Biochemist: The target is a DUF2158 domain-containing protein from Actinomycetes: MAIERGDVLKATTAGGGTIELRALGAPMQGRDFPVVWVCTEAEWRRSQAVGDEADGLPWPLDAVQELATA

The starting antibody Fv, numbered sequentially along each chain, is: VH: QVQLVQSGGGLVQPGGSLRVSCAASGFTFNDYIMDWVRQAPGKGFEWVGRSKDKANNFTTEYAASVRGRFTISRHTSEDLLYLELNTVKTEDTAVYFCARMNYEEGEYYIIDIGFDIWGQGTMVTVSS VL: DIQMTQSPSSVSASVGDRVIITCRASQGIFHVLAWYQQKPGRAPRLLIYDASTLYSGVPSRFSGRGSGTEFTLTINSLQPEDFATYYCQQLFLLPLTFGGGTKVEIK

The two are predicted to dock like this:
């Protein structure tokens, strides 16, 4: 999976639902499993407008999928 | 008339074993993630574990506090959910609830609903 | 693990009062939060899901707000049947975790 910074991802929550996230970088090895750092669309837009780093969190790589380009 | 009816429970000595059962009716049981949640007397809730749905091959996940000691399983044709408590400790004393995890399908996204149906609860007391 | 912190732990109120309960997550959980009501000796009842959506059959005096890390449940005109303990729950990451509860008592 070729995830890059700024990509829009469809993530599966622990409840079984889905949410839309922005990738903050390429996947990397986390402490227990591979992760991708992500943030909300709102935080992405805020960080892009201000020019600082987005506040994000690590998300399990096996719980994301790229959105089809629509 | 969607419901979850629990049975089993009772008193067990430390190190012992016990099974709690949860019978589902009124919905397509195998299409739902089913969870166990417990509530110690006078306290809040602790998630125990889950059986995923048929689309996820009914795989299970557990809280760290019970992993290796408790087993969650289904009888998929009888719509029964089980929680087997093994090597129990006094800290396992609680009311155990089964609950259905639900979600709402939207056009592009699935919205988390949470536990929309709960069993009535089953008391498990671990005491010498 | 995501810690869910509720405040206040209890509130004394009268019928007709507006009651506001706050839930804080130790990290962002987007809108992936539910609110439950529990009366003694009973199973919890779902009130609000997705932070702000009213579950079917729940009176409109209940409402939810928030996203990210800060969430509120509001009861706009407390009724006798609303005296209970209320819990928030995140559904974002395993393990699923609940707030410590807020007991709403008769003043």

Structural biologist: Every structure and binding effect here is predicted, not measured.

Biochemist: The first variant is heavy I110E/D112Y in CDR-H3 with light Q27N/L91P in CDR-L1 and CDR-L3. What happens?

Structural biologist: The starting design has no reliable pose, so its contacts are unknown. Predicted affinity decreases, but the variant's placement is uncertain too, leaving no structural explanation. The start remains our template, the best design so far.

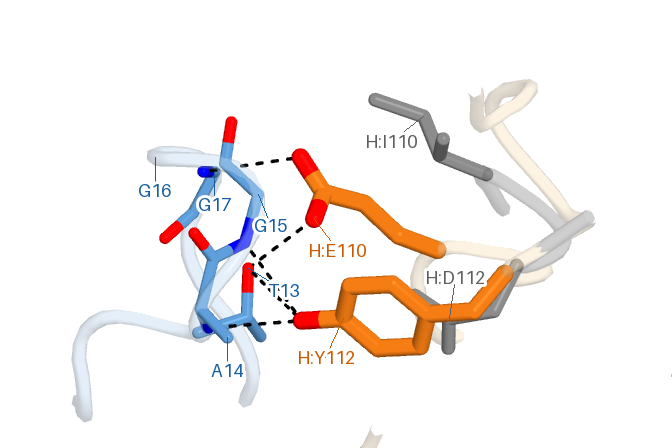
Heavy I110E/D112Y near target T13 to G17, old binder overlaid on the new pose, with old side chains gray, new ones orange and target residues blue. Each close-up shows one of several predicted models, with close polar atoms joined by dashes; the text goes by what most predictions agree on, which may be fewer bonds.

Biochemist: What about heavy Y103L/Y109G, replacing two CDR-H3 tyrosines?

Structural biologist: Predicted affinity increases, making this the template. A credible pose appears, with heavy L103 against target G16 and heavy G109 grazing target T18. Less bulk may let the loop settle, though either swap could be responsible.

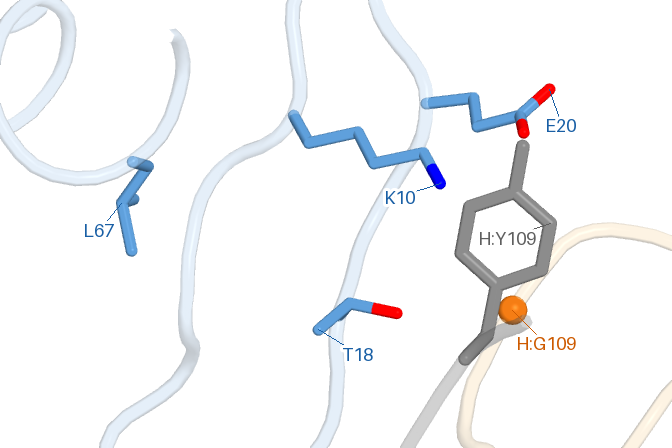
Heavy Y109G with target K10, T18 and E20.

Biochemist: And light V32M, in CDR-L1?

Structural biologist: The valine rests on target T13 and I19. With methionine, predicted affinity increases, and we keep it. The longer side chain also reaches target W59, probably adding hydrophobic packing, while heavy Y108 gains a backbone bond with target E20.

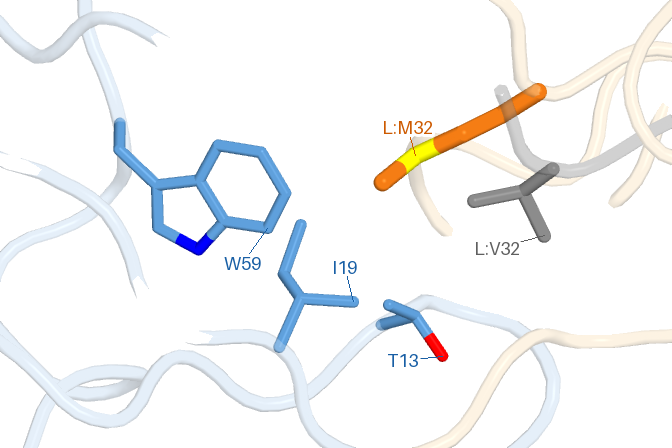
Light V32M with target T13, I19 and W59.

Biochemist: Next, heavy D112Q with light F30M?

Structural biologist: Heavy D112 hydrogen-bonds to target T13 and the backbone of G15 and G17; light F30 lies against target L21, V38, L57 and W59. Predicted affinity decreases sharply, with no dependable pose. Neutral, longer glutamine may fit that backbone poorly, but the swaps aren't separated.

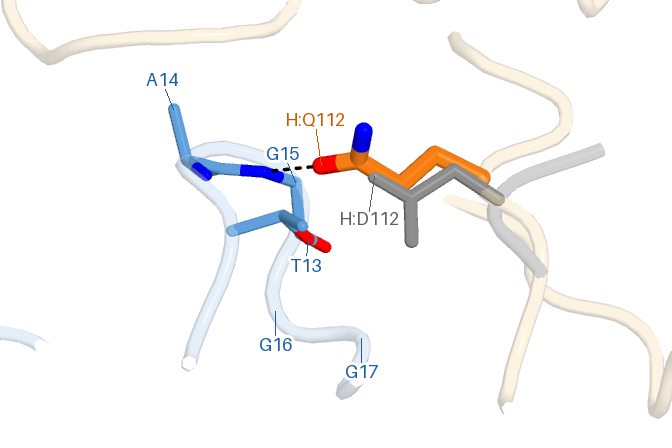
Heavy D112Q with target T13 to G17.

Biochemist: How does light F30E/M32V fare?

Structural biologist: Both old residues touch the target's hydrophobic patch around W59. Predicted affinity increases greatly, giving a new template. The pose shifts: light E30 meets target T40, light V32 touches T13, and heavy D112 gains a bond to target G16's backbone. Since valine is simply restored, F30E is the only difference from the second variant. Shedding the ring may permit better seating.

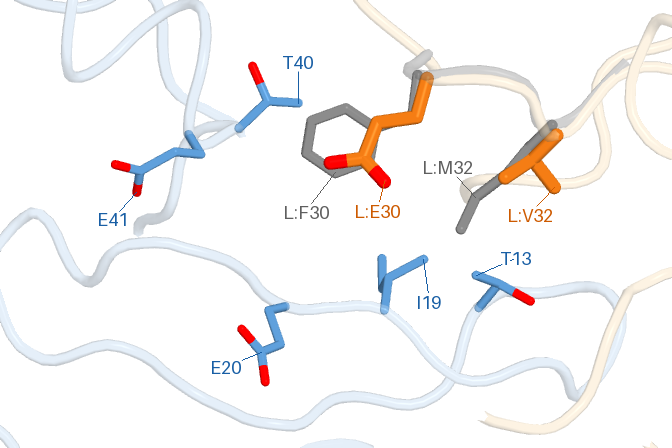
Light F30E/M32V near target T13, I19 and T40, old binder overlaid on the new pose.

Biochemist: Then heavy M101L/D112Y?

Structural biologist: Both CDR-H3 residues touch target G15, and the aspartate bonds to T13, G16 and G17. There is a large decrease in predicted affinity, and the pose becomes uncertain. Tyrosine probably cannot reproduce the compact carboxylate's bonds, though M101L may contribute.

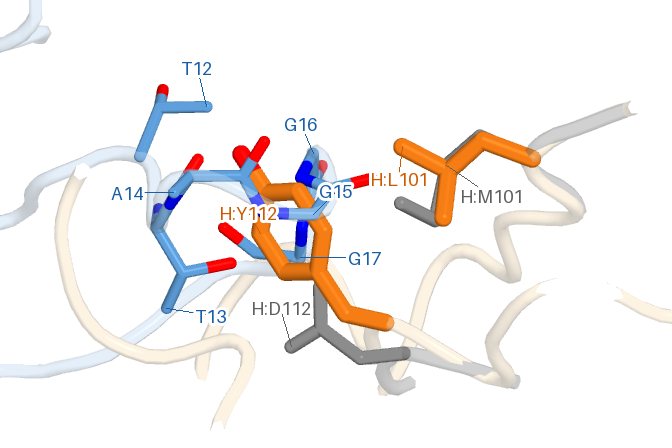
Heavy M101L/D112Y overlaid on the earlier pose, near target T12 to G17.

Biochemist: What does heavy R50E do, in CDR-H2?

Structural biologist: The arginine hydrogen-bonds to target A14's backbone. Predicted affinity decreases steeply. Glutamate only brushes A14, and two light-chain contacts with target L57 disappear. A negative charge may be unwelcome facing a backbone carbonyl.

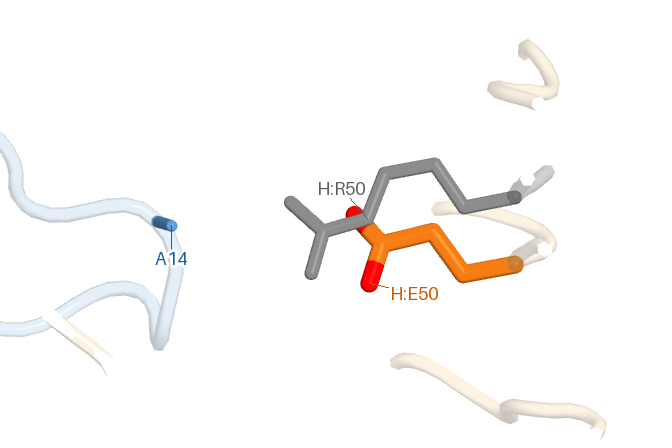
Heavy R50E beside target A14.

Biochemist: And heavy M101G/L103F/Y108M with light F92N?

Structural biologist: The heavy residues touch target G15, G16 and, faintly, T18. Light F92, in CDR-L3, shares a backbone bond with target A14 and covers I19, L57 and W59. Predicted affinity decreases markedly, leaving no trustworthy pose. Polar asparagine plausibly suits that greasy patch badly, but it is one swap among four.

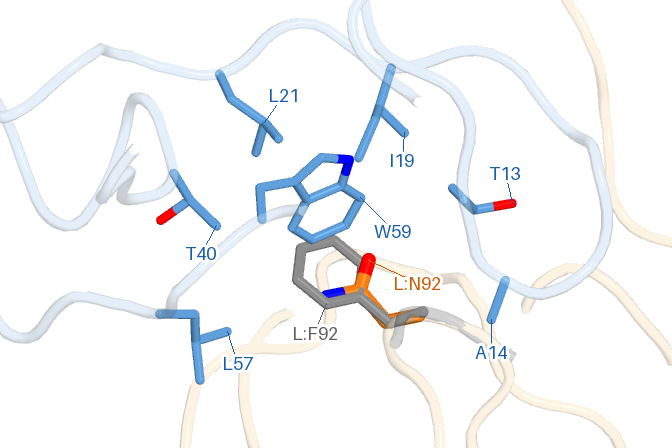
Light F92N overlaid on the earlier pose, near target I19, L57 and W59.

Biochemist: How about heavy R50L/I110T with light L91M/L93A?

Structural biologist: Heavy R50 bonds to target A14; heavy I110 bonds through its backbone to T18, and light L91 to A14 and G15. Light L93 leans on target L57 and W59. Predicted affinity is about unchanged, so the template stands. The backbone bonds of 110 and 91 survive, and light F92 extends to target L21 and T40, perhaps offsetting alanine's thinner contact. Arginine's bond is gone, suggesting glutamate's earlier problem was more its charge.

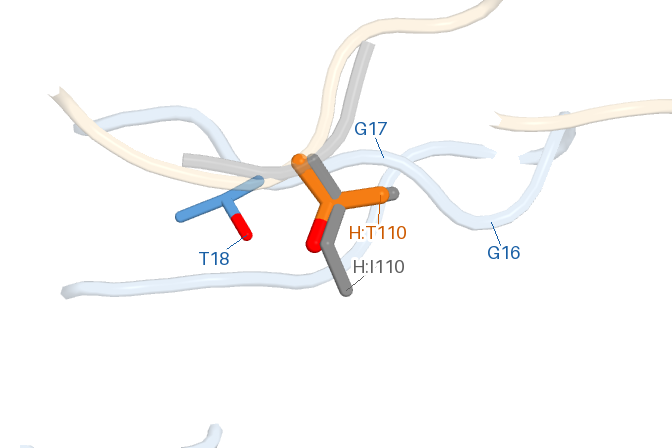
Heavy I110T with target G16, G17 and T18.

Biochemist: Next is heavy L103I with light G28Y.

Structural biologist: Heavy L103 sits on target G16, and light G28 skims T40. Predicted affinity decreases. Isoleucine keeps G16, tyrosine presses on T40, and light L93 trades target L57 for P60. These contacts don't clearly explain the loss.

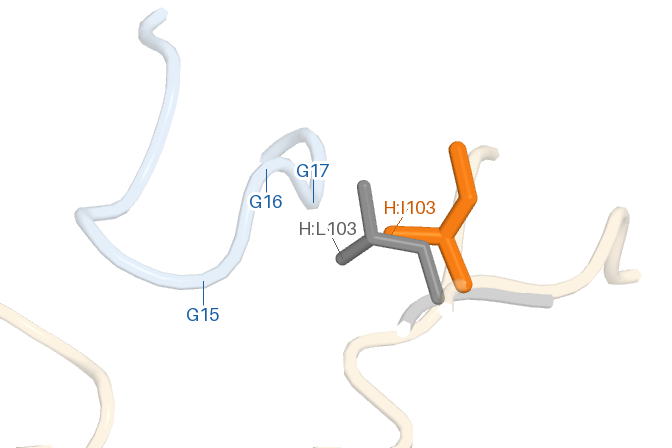
Heavy L103I with target G15, G16 and G17.

Biochemist: What of heavy L103S/I110R with light F92L/L96W?

Structural biologist: The heavy pair touches target G16 to T18, light F92 covers the hydrophobic patch, and light L96 grazes target A14. Predicted affinity decreases greatly, and no pose is convincing. Losing the ring or crowding A14 could each contribute.

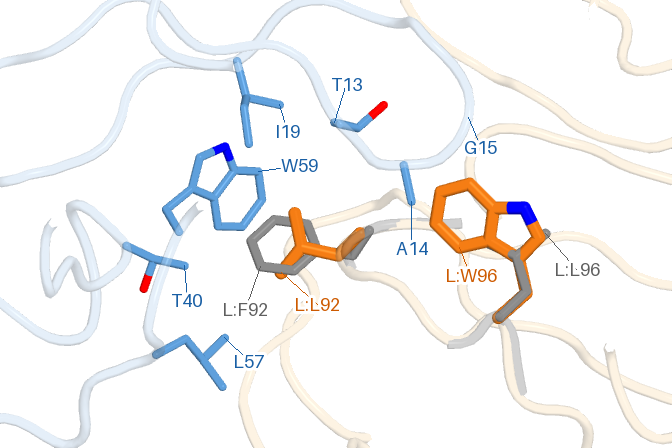
Light F92L/L96W overlaid on the earlier pose, near target A14, I19, L57 and W59.

Biochemist: And heavy G109L with light Q27Y/F92V/L96W?

Structural biologist: Heavy G109 skims target T18, light Q27 and F92 touch L57, and light L96 brushes A14. The decrease in predicted affinity is large, despite the leucine packing on T18 and the tyrosine bonding to target D55's backbone. Valine misses L57, tryptophan presses on A14 and G15, and heavy D112 loses its G16 bond. The added bulk may disturb the fit around those glycines.

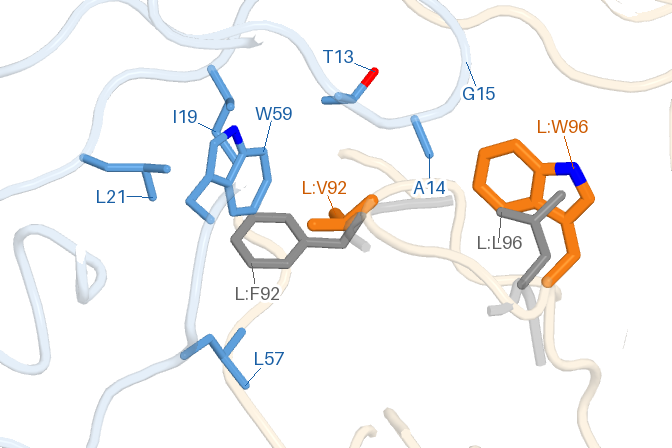
Light F92V/L96W with target A14, G15, I19 and W59.

Biochemist: What happens with heavy L103W/I110D?

Structural biologist: The old side chains rest on target G16 and G17. Predicted affinity holds about level, and the template stays. Both contacts fade, but aspartate keeps the backbone bonds to T18, suggesting that position 110 works mainly through its main chain.

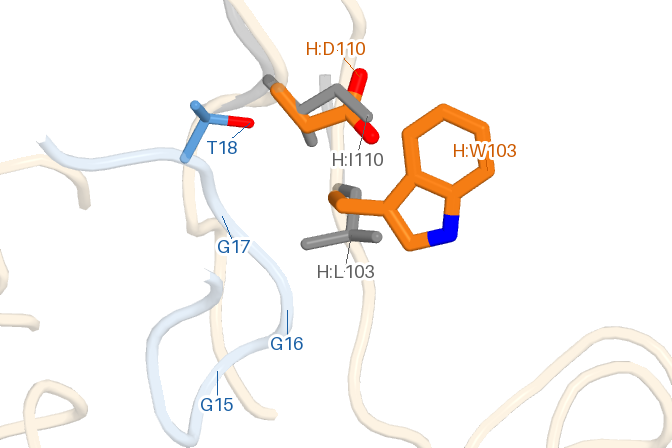
Heavy L103W/I110D with target G15 to T18.

Biochemist: Then heavy T28A/I110M with light Q27V/L93M?

Structural biologist: Heavy T28, in CDR-H1, has no stable contact, while heavy I110 bonds to target T18. Light Q27 touches target L57, and light L93 both L57 and W59. Predicted affinity increases, so this becomes the template. The methionines retain the T18 bonds and the L57/W59 packing; alanine and valine make no lasting contact. Flexible light M93 may fit better, but the contacts single out no swap.

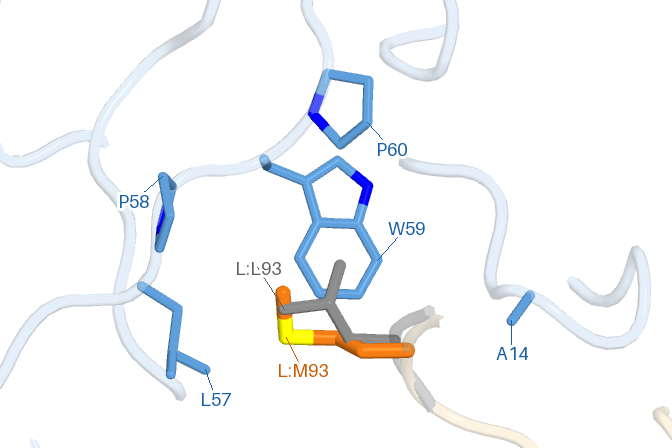
Light L93M with target L57, W59 and P60.

Biochemist: How about heavy L103I/G109S with light L91Q/F92L?

Structural biologist: The heavy pair touches target G16 and, lightly, T18; the light pair bonds to the target's A14/G15 backbone, with F92 covering I19, L57 and W59. Predicted affinity decreases sharply. Most contacts persist, but light L92 misses L57 and light V32 leaves target T13. The missing ring is a suspect, not an isolated cause.

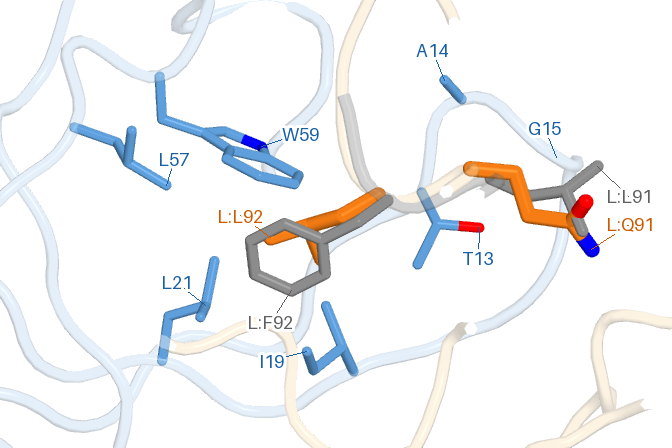
Light L91Q/F92L with target A14, G15, I19 and W59.

Biochemist: And light L91P alone?

Structural biologist: The leucine touches target G15 and shares backbone bonds with A14 and G15. Predicted affinity barely moves, and we keep the template. Proline loses the packing but retains both bonds, presumably through its carbonyl, so the leucine side chain seems dispensable.

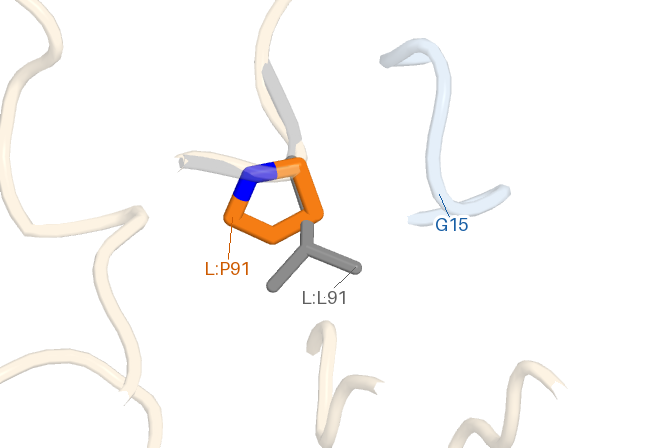
Light L91P beside target G15.

Biochemist: What about heavy R50N/G109W with light L91D/F92L?

Structural biologist: Heavy R50 and both light residues bond to target A14, light F92 also covers the hydrophobic patch, and heavy G109 grazes T18. Predicted affinity decreases substantially. Tryptophan reaches target T18 and E20, but the asparagine and aspartate lose their A14 bonds, leucine misses L57, and heavy D112 releases G16. Peripheral packing apparently cannot repay those losses.

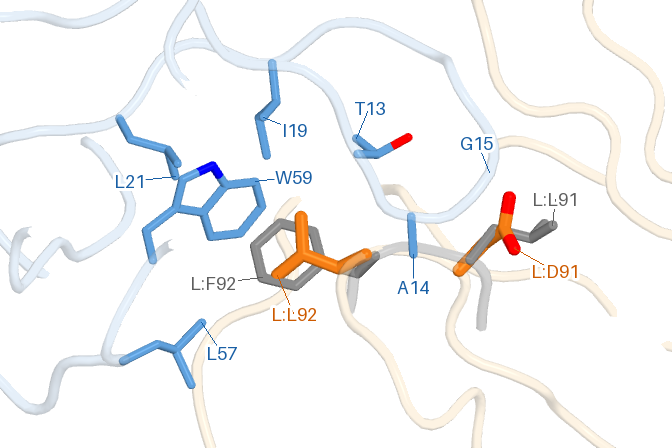
Light L91D/F92L with target A14, G15, I19 and W59.

Biochemist: And light L91H/L96W?

Structural biologist: Light L91 bonds to target A14 and G15, while light L96 only skims A14. Predicted affinity shows a large decrease. Tryptophan packs on both, histidine loses the backbone bonds, and heavy D112 loses its G16 bond. Two rings probably crowd this small target loop.

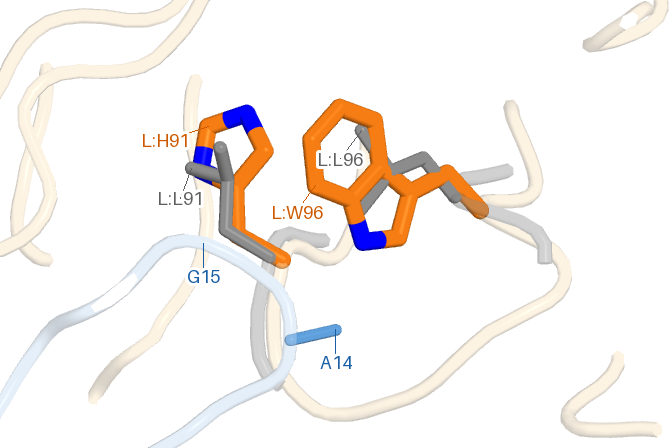
Light L91H/L96W with target A14 and G15.

Biochemist: Which design is best overall?

Structural biologist: The one carrying heavy T28A/Y103L/Y109G/I110M and light Q27V/F30E/L93M, with a confident modelled interface and predicted affinity far above the start: VH: QVQLVQSGGGLVQPGGSLRVSCAASGFAFNDYIMDWVRQAPGKGFEWVGRSKDKANNFTTEYAASVRGRFTISRHTSEDLLYLELNTVKTEDTAVYFCARMNLEEGEYGMIDIGFDIWGQGTMVTVSS VL: DIQMTQSPSSVSASVGDRVIITCRASVGIEHVLAWYQQKPGRAPRLLIYDASTLYSGVPSRFSGRGSGTEFTLTINSLQPEDFATYYCQQLFMLPLTFGGGTKVEIK

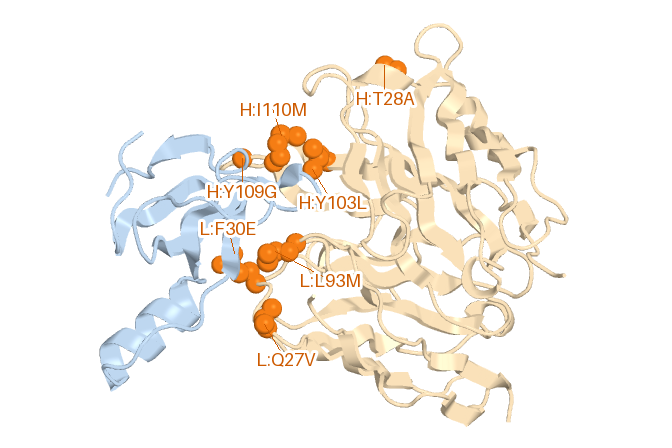
The final complex, target pale blue and binder pale orange, with side chains differing from the start as orange spheres.

Biochemist: So what does this target want?

Structural biologist: The predictions favor a close grip on the glycine-rich target stretch from T13 to T18. Heavy D112 supplies a short, acidic hydrogen-bond acceptor, heavy R50 bonds to A14, and heavy M101 and L103 lie against the glycines. Heavy 110 and light 91 bond through their backbones and tolerate several side chains.

They also favor covering target I19, L57 and W59 with aromatic light F92, supported by methionine at light 93, alongside glutamate rather than phenylalanine at light 30 and glycine at heavy 109.

Avoid glutamate at heavy 50, tryptophan at light 96, and replacing heavy D112 or light F92. Only the first of those warnings rests on a single swap; the others are inferred from combinations.